# Reading a nanobody interface with an anti-sigma factor antagonist

The target, an anti-sigma factor antagonist: MTFSLNVENESPSRTTLHLHGRLDAQTFNEFDLAMLDVLPGLPEGGTVVLDLSALAYISSAGLRSIAKIRRTMRARNGHTLLLNPQPQVRKVFDIVKAVPLNEVFANAQELDEYLDHMQRQITGDEPASHS

The starting nanobody, numbered sequentially along its chain: ELQLVESGGGLVQAGGSLTVSCAASGRGYSNYIMGWSRQAPGKERELVAGISRAGRTLYADTVKGRFTISRDNAKNTLYLQMNSLKPEDTAMYYCAARQLRDGGLSVAYWGQGTQVTVSG

Predicted starting complex, target first:
Amino acid sequence: MTFSLNVENESPSRTTLHLHGRLDAQTFNEFDLAMLDVLPGLPEGGTVVLDLSALAYISSAGLRSIAKIRRTMRARNGHTLLLNPQPQVRKVFDIVKAVPLNEVFANAQELDEYLDHMQRQITGDEPASHS
Amino acid sequence: ELQLVESGGGLVQAGGSLTVSCAASGRGYSNYIMGWSRQAPGKERELVAGISRAGRTLYADTVKGRFTISRDNAKNTLYLQMNSLKPEDTAMYYCAARQLRDGGLSVAYWGQGTQVTVSG
């Protein structure tokens, strides 16, 4: 699976990012590198919109990337909007919202194994063969 | 259009230091997001360090604190200072120029690579 990102500058104060593919341990650095360029281009009080409609998968690394964006924008009195997550990605967000993950999972690997399993079950994606 | 040529690779002892460089020729170097990626035998190419057009930096967790990326826009040159090298850092190191425009962030140009080998 690959990751791609389209940038749409809707106005001087609003940028929409269209995420495609997987935001995981192999791809999050490319996303973060793009954000080093995108976020400073927005003014104080600006808005970044993450269009998740084509994002098929997110891991704990991807969650940290989004959290970093939210912190950066909040520090500048701005806003971060997350739109249209697919069911499996929405499930991940619901889990993160409902439980303090560091009190449930011993480490990031255990968390990611759980999140991977949940997303695969929702999408019906292989190659998760359990024999 | 940009052409990238890496140099400075070689054999170095574990714990040692090395600087690799990437000379860019062509137009618009300062408008690219630059980075170093590496590929070890049997592994996929991975981003090691990146630097935005404004000079903000990003590092892979495996190299944080040991590697420093920098760029000199006047000389069209990208650098990677590698300290406290480990055998695991052995790889072909590639310079990459990335565009962030319509179609997202993608590598527009790759260099040919320079080999870094770290031995005990």
């Amino acid at each position: 699976m690959t990751f791609s990102l389209n940038v749409e500058n809707e106005s001087p104060s609003r940028t929409t990012l269209h995420l495609h593919g997987r935001l995981d341990a192999q791809t999050f650095n490319e996303f973060d590198l793009a954000m080093l360029d995108v976020l400073p281009g927005l003014p104080e009080g600006g808005t970044v919109v993450l269009d998740l409609s084509a994002l098929a998968y997110i891991s704990s690394a991807g969650l940290r990337s989004i959290a970093k964006i939210r912190r950066t924008m909040r520090a500048r009195n701005g806003h971060t909007l997350l739109l249209n997550p697919q069911p499996q990605v929405r499930k991940v967000f619901d889990i993160v919202k409902a439980v303090p993950l560091n009190e449930v999972f011993a480490n990031a690997q255990e968390l990611d194994e759980y999140l991977d399993h949940m997303q695969r079950q929702i999408t019906g994606d292989e190659p998760a063969s359990h024999s | 259009e940009l052409q990238l040529v890496e140099s400075g690779g070689g054999l170095v002892q574990a714990g040692g230091s090395l600087t690799v460089s990437c000379a860019a020729s062509g137009r618009g170097y300062s408008n690219y997001i630059m980075g170093w990626s590496r590929q070890a035998p049997g592994k996929e190419r991975e981003l090691v360090a990146g630097i935005s057009r404004a000079g903000r930096t990003l590092y892979a967790d495996t190299v944080k604190g040991r590697f420093t990326i920098s760029r000199d826009n006047a000389k069209n040159t990208l650098y990677l200072q590698m300290n406290s090298l480990k055998p695991e850092d052995t790889a072909m190191y590639y310079c990459a120029a990335r565009q962030l425009r319509d179609g997202g962030l993608s590598v527009a140009y790759w260099g040919q690579g320079t080999q870094v080998t770290v031995s005990g």

All structures and binding verdicts here come from computation, and none from experiment.

## Aspartate in place of Gly50, tyrosine in place of Gly103

What happens when two binder glycines gain side chains? Aspartate replaces Gly50 in CDR2, which grazes target Leu33, and tyrosine replaces Gly103 in CDR3, which brushes target Leu5 and Asn6.

The variant is far inferior by the score, so the starting design remains the baseline. It cannot be placed reliably on the target. Crowding is plausible, but this pairing cannot tell us which mutation is responsible.

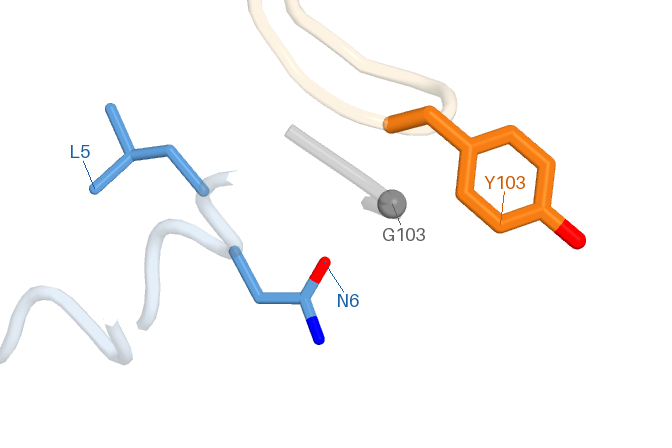
Tyrosine (orange) in place of Gly103 (gray), overlaid on the baseline pose beside target Leu5 and Asn6 (blue). These views use one predicted model apiece and draw its polar contacts as dashes; the text goes by what most predictions agree on, which may be fewer bonds.

## Glutamate in place of Arg98

Arg98 in CDR3 forms a salt bridge with target Glu30 and rests against target Leu33. What does reversing its charge with glutamate do?

By the score, the result is far inferior, and the baseline stands. No dependable pose emerges, probably because an attraction to Glu30 has become a repulsion.

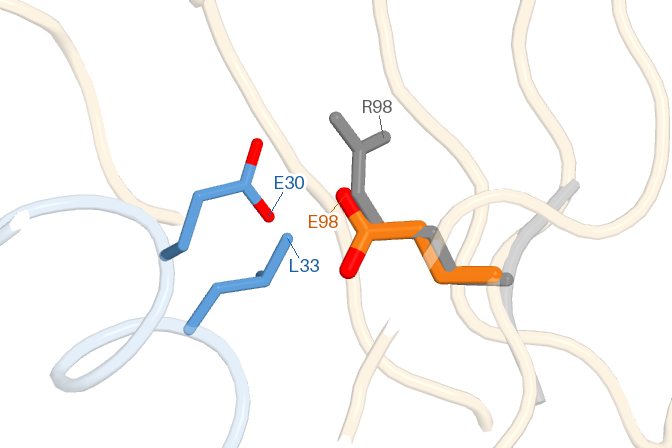
Glutamate in place of Arg98, overlaid on the baseline pose with target Glu30 and Leu33.

## Asparagine in place of Arg98

Can neutral asparagine stand in for the same arginine, opposite target Glu30 and Leu33?

This variant is inferior by the score, though less severely, and Arg98 stays. Its placement is again uncertain. Together, the two mutations suggest that losing the salt bridge is costly and that adding a like charge costs more.

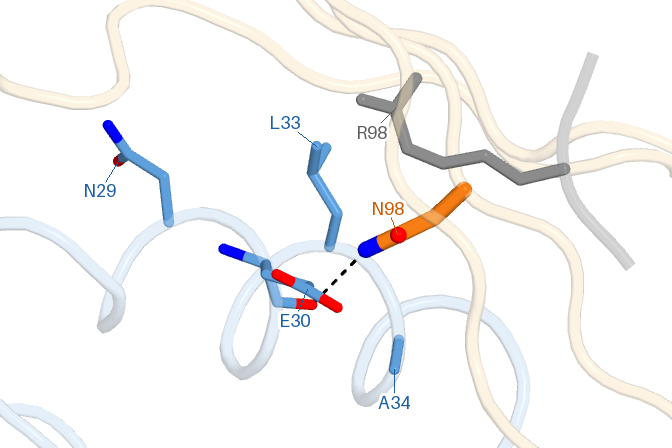
Asparagine in place of Arg98, with target Asn29, Glu30, Leu33 and Ala34.

## Histidine in place of Arg53

Arg53 in CDR2 makes another salt bridge, with target Asp37. How does histidine fare there?

Histidine is inferior by the score and is set aside. It touches Asp37 and hydrogen-bonds to it, but a shorter, mostly uncharged side chain seems an incomplete substitute for the ion pair.

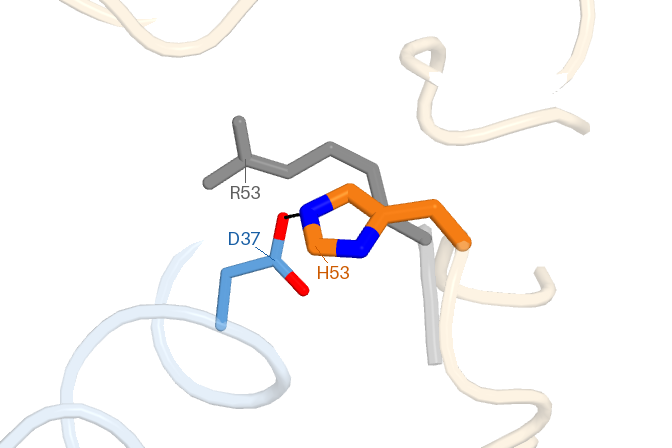
Histidine in place of Arg53, with target Asp37.

## Tyrosine in place of Arg56

What about tyrosine in place of Arg56, a CDR2 residue lying against target Leu36 and Pro40?

The two are about level by the score, and the baseline keeps arginine. Tyrosine meets the same two residues, which suggests that this contact needs nonpolar surface, whether from a ring or from arginine's carbon chain.

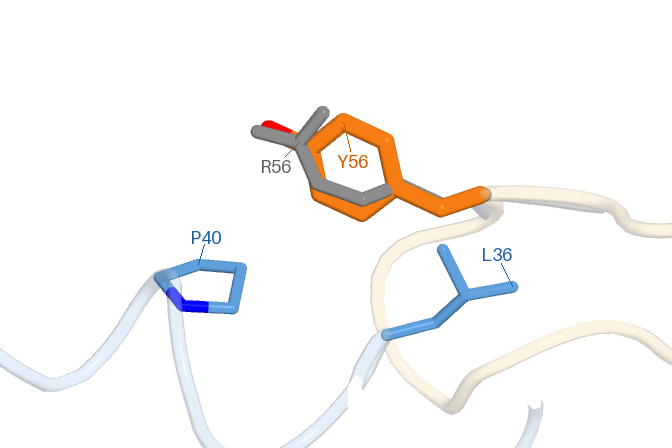
Tyrosine in place of Arg56, with target Leu36 and Pro40.

## Alanine in place of Leu58

Leu58 in CDR2 nestles among Asn29, Asp32, Leu33 and Leu36 on a target helix. What follows if it shrinks to alanine?

The score rates this variant far inferior, so leucine stays. The prediction settles on no trustworthy arrangement, and a likely reason is that one methyl group cannot cover the helical surface that leucine does.

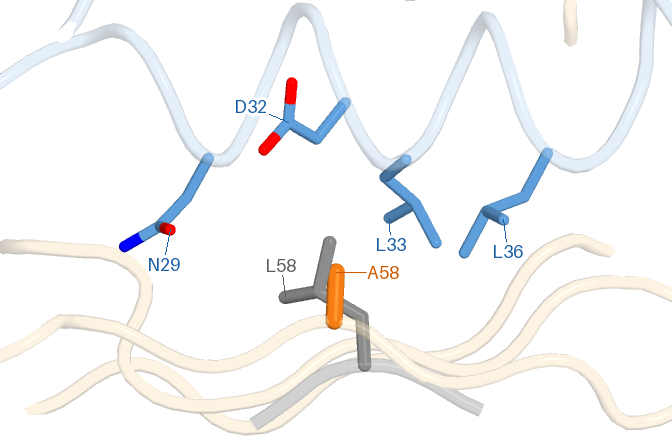
Alanine in place of Leu58, with target Asn29, Asp32, Leu33 and Leu36.

## Aspartate in place of Gly103

Gly103 in CDR3 only skims target Leu5 and Asn6. Does aspartate make more of this spot?

It proves inferior by the score, and glycine is retained. A hydrogen bond involving the backbone does form with target Asn6. The contacts leave the loss unexplained, though the loop may miss glycine's flexibility.

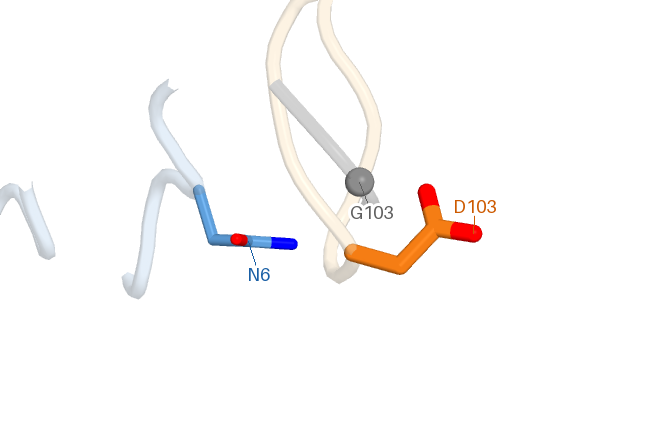
Aspartate in place of Gly103, with target Asn6.

## Isoleucine in place of Gly104

Next door in CDR3, Gly104 uses its backbone to hydrogen-bond with target Asn6 and the backbone of target Leu5. What does isoleucine do here?

The variant is far superior by the score and becomes the baseline. Yet Ile104 loses both bonds and hardly meets either residue. The gains lie elsewhere: binder Gly103 pairs backbone to backbone with target Val7, while target Asp37 gains a contact from binder Ser52 and a backbone hydrogen bond from binder Arg53. Isoleucine may act indirectly, restricting the loop to a shape that seats the nanobody better.

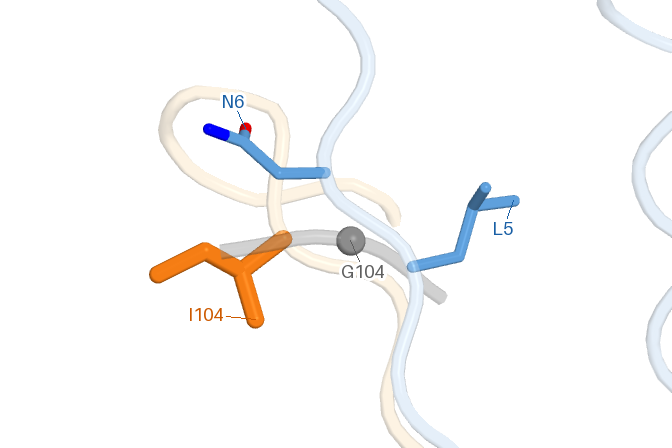
Isoleucine in place of Gly104, with target Leu5 and Asn6.

## Tyrosine in place of Gly103

Now that binder Gly103 bonds to the backbone of target Val7, how does tyrosine do there on its own?

By the score it is inferior, leaving the baseline unchanged. Tyr103 keeps the bond and adds contacts with target Val7 and Glu8, but binder Leu105 loses its packing against target Leu5. With aspartate also falling short, the loop appears to prefer glycine here.

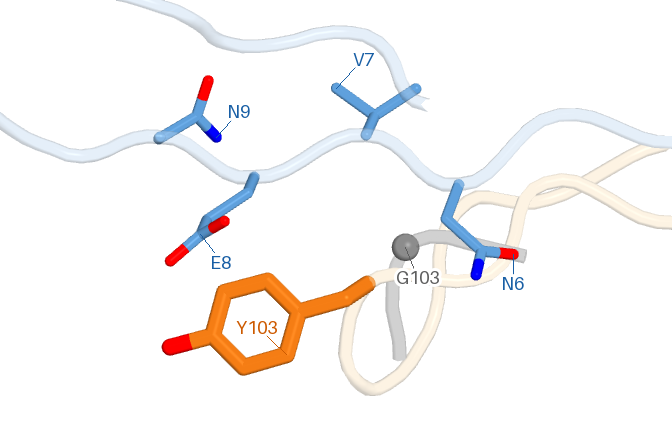
Tyrosine in place of Gly103, with target Asn6, Val7, Glu8 and Asn9.

## Isoleucine in place of Gly50

Gly50 in CDR2 lies just within reach of target Leu33. Would hydrophobic isoleucine suit that neighbor?

This mutation is far inferior by the score and is dropped. No reliable pose is found, perhaps because there is no room for the side chain. That would also fit the earlier variant carrying aspartate here, though it does not prove aspartate was to blame.

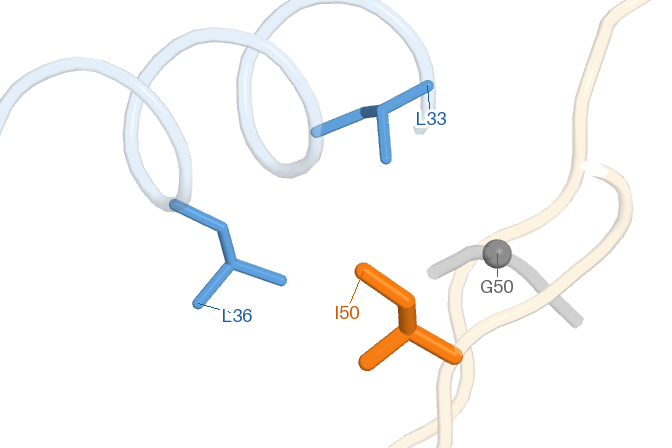
Isoleucine in place of Gly50, with target Leu33 and Leu36.

## Tryptophan in place of Ile33

The binder's Ile33, in CDR1, leans on the target's Leu33 and Asp37. What comes of enlarging it to tryptophan?

Tryptophan comes out far inferior by the score, so isoleucine stays. Trp33 hydrogen-bonds to the backbone of target Leu33, but the old packing disappears. Target Asp37 trades its salt bridge with binder Arg53 for one with binder Arg56, and framework Leu47 leaves target Glu30. The bulky ring seems to force a rearrangement that the new bonds do not repay.

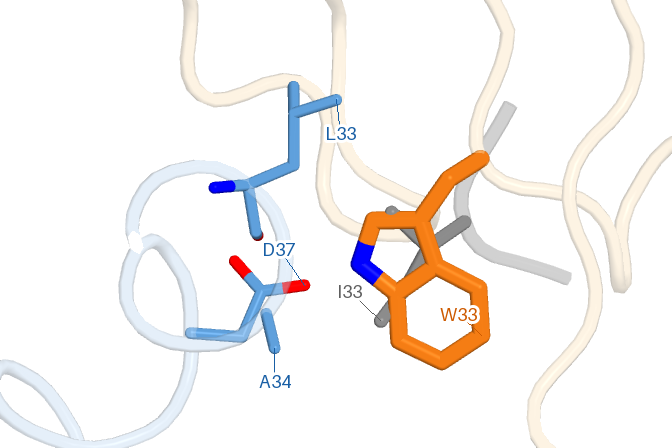
Tryptophan in place of Ile33, with target Leu33, Ala34 and Asp37.

## Histidine in place of Arg53, alongside Ile104

In the current baseline, binder Arg53 holds target Asp37 through both a salt bridge and a backbone hydrogen bond. Does histidine fare differently in this setting?

This time it is far inferior by the score, and arginine remains. His53 and binder Ser52 both hydrogen-bond to Asp37, but the salt bridge is gone. Binder Ile33 also parts from target Leu33 and Asp37, and binder Leu47 from target Glu30, suggesting that Arg53 helps keep other contacts seated.

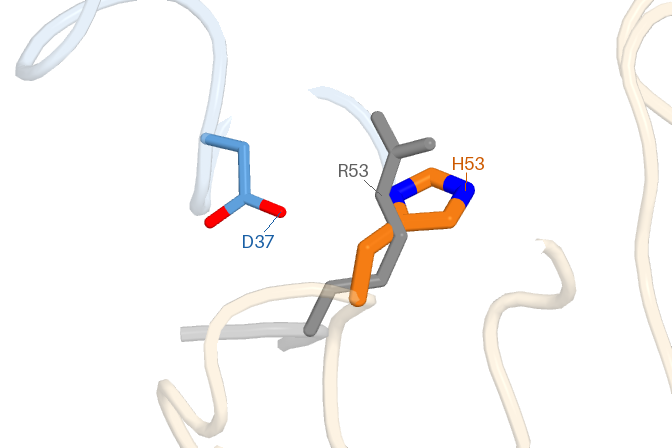
Histidine in place of Arg53, beside target Asp37.

## Valine in place of Leu58

Valine is just one carbon smaller than leucine. Can it take over from binder Leu58 against target Asn29, Asp32, Leu33 and Leu36?

The variant is far inferior by the score and is not kept. Valine reaches the same residues, and new links appear, including a salt bridge from binder Asp61 to target Arg64. However, target Asp37 loses its Ser52 contact and its Arg53 backbone bond, and binder Arg56 leaves target Pro40. The nanobody may shift to bring the shorter side chain into contact, at the expense of the rest of CDR2.

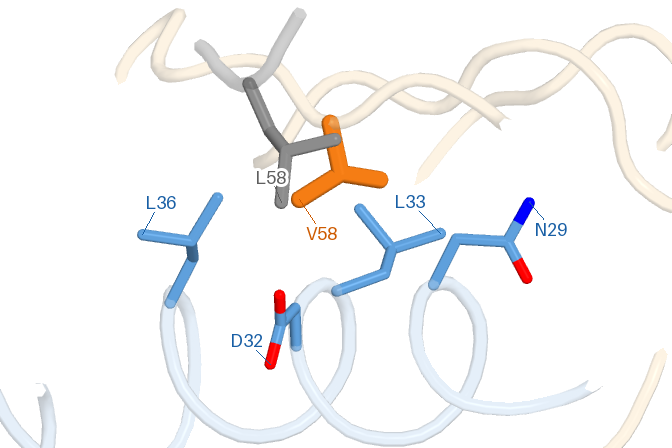
Valine in place of Leu58, with target Asn29, Asp32, Leu33 and Leu36.

## Isoleucine in place of Leu100, leucine in place of Ile104

In CDR3, Leu100 sits against target Val7, and Ile104 grazes target Leu5 and Asn6. What if they swap, giving isoleucine at 100 and leucine at 104?

The pair is superior by the score, and both mutations enter the baseline. Each position keeps its contacts, while binder Arg53 adds packing against target Asp37. A subtle change in loop shape may be responsible, but neither mutation can be credited alone.

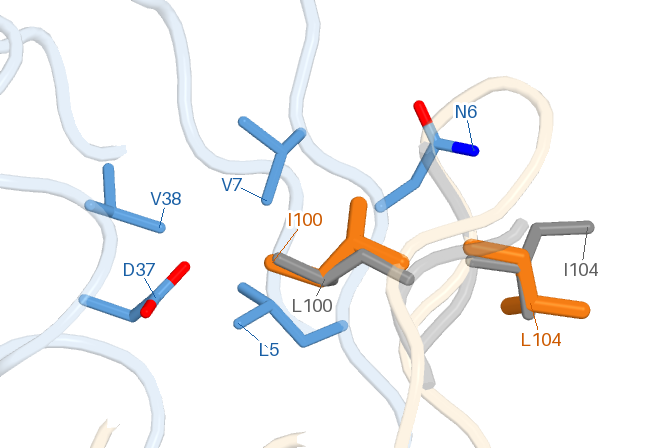
Isoleucine in place of Leu100 and leucine in place of Ile104, with target Leu5, Asn6, Val7, Asp37 and Val38.

## Tryptophan in place of Ile100

Binder Ile100 touches only target Val7. What does the longer reach of tryptophan bring?

It yields a variant far inferior by the score, so Ile100 stays. Trp100 contacts target Val7, Ala34 and Val38 and hydrogen-bonds to target Asp37. Meanwhile, Asp37 loses its contact with binder Ser52 and its backbone bond with binder Arg53, and binder Leu47 leaves target Glu30. The ring probably wins its own contacts by displacing others.

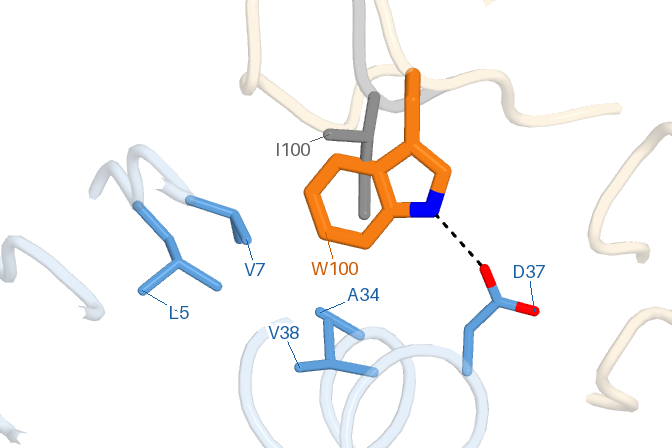
Tryptophan in place of Ile100, with target Leu5, Val7, Ala34, Asp37 and Val38.

## Tyrosine in place of Leu105

Leu105 in CDR3 pairs with the backbone of target Leu5 and rests against that residue and target Ala34. How does tyrosine compare?

Tyrosine is superior by the score and joins the baseline. It preserves those contacts while also touching and hydrogen-bonding to target Glu30, against which binder Arg98 now packs too. A nonpolar ring with a polar tip seems well matched to a hydrophobic patch bordered by an acid.

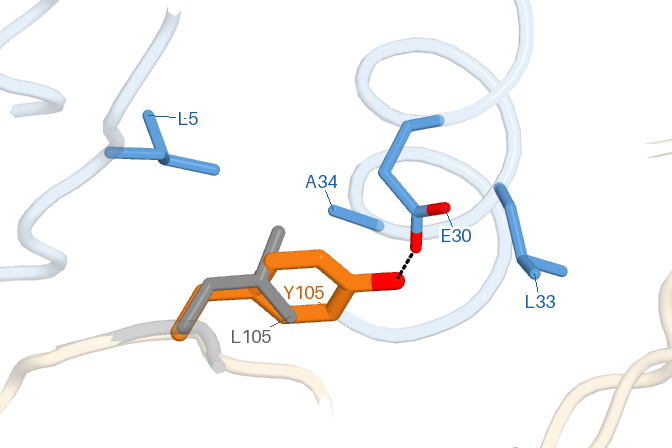
Tyrosine in place of Leu105, with target Leu5, Glu30, Leu33 and Ala34.

## The design with Ile100, Leu104 and Tyr105

The best design overall has isoleucine in place of Leu100, leucine in place of Gly104 and tyrosine in place of Leu105. It is far superior to the start by the score, and its interface is predicted with confidence.

Its sequence: ELQLVESGGGLVQAGGSLTVSCAASGRGYSNYIMGWSRQAPGKERELVAGISRAGRTLYADTVKGRFTISRDNAKNTLYLQMNSLKPEDTAMYYCAARQIRDGLYSVAYWGQGTQVTVSG

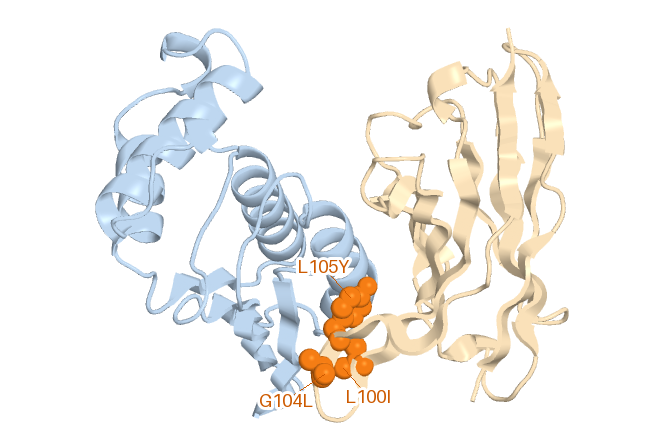
The whole complex, with the target pale blue, the binder pale orange and side chains that differ from the start as orange spheres.

What, then, does this target want from a binder? Along the target's helical surface, the predictions favor arginines opposite two acids: binder Arg98 at Glu30 and binder Arg53 at Asp37. They also favor closely fitted aliphatic side chains, with binder Ile33, Leu47 and Leu58 gathered around target Leu33. Binder position 56 is more permissive, accepting arginine or tyrosine.

Along the target's strand, they favor backbone pairing from binder Gly103 and Tyr105 to Val7 and Leu5, respectively. The preferred CDR3 has medium aliphatic residues at 100 and 104, and a tyrosine at 105 that reaches target Glu30.

The predictions argue against removing either salt bridge, shortening Leu58, adding side chains at Gly50 or Gly103, and putting tryptophan at binder position 33 or 100. An added contact is expected to help binding most when the rest of the interface stays seated.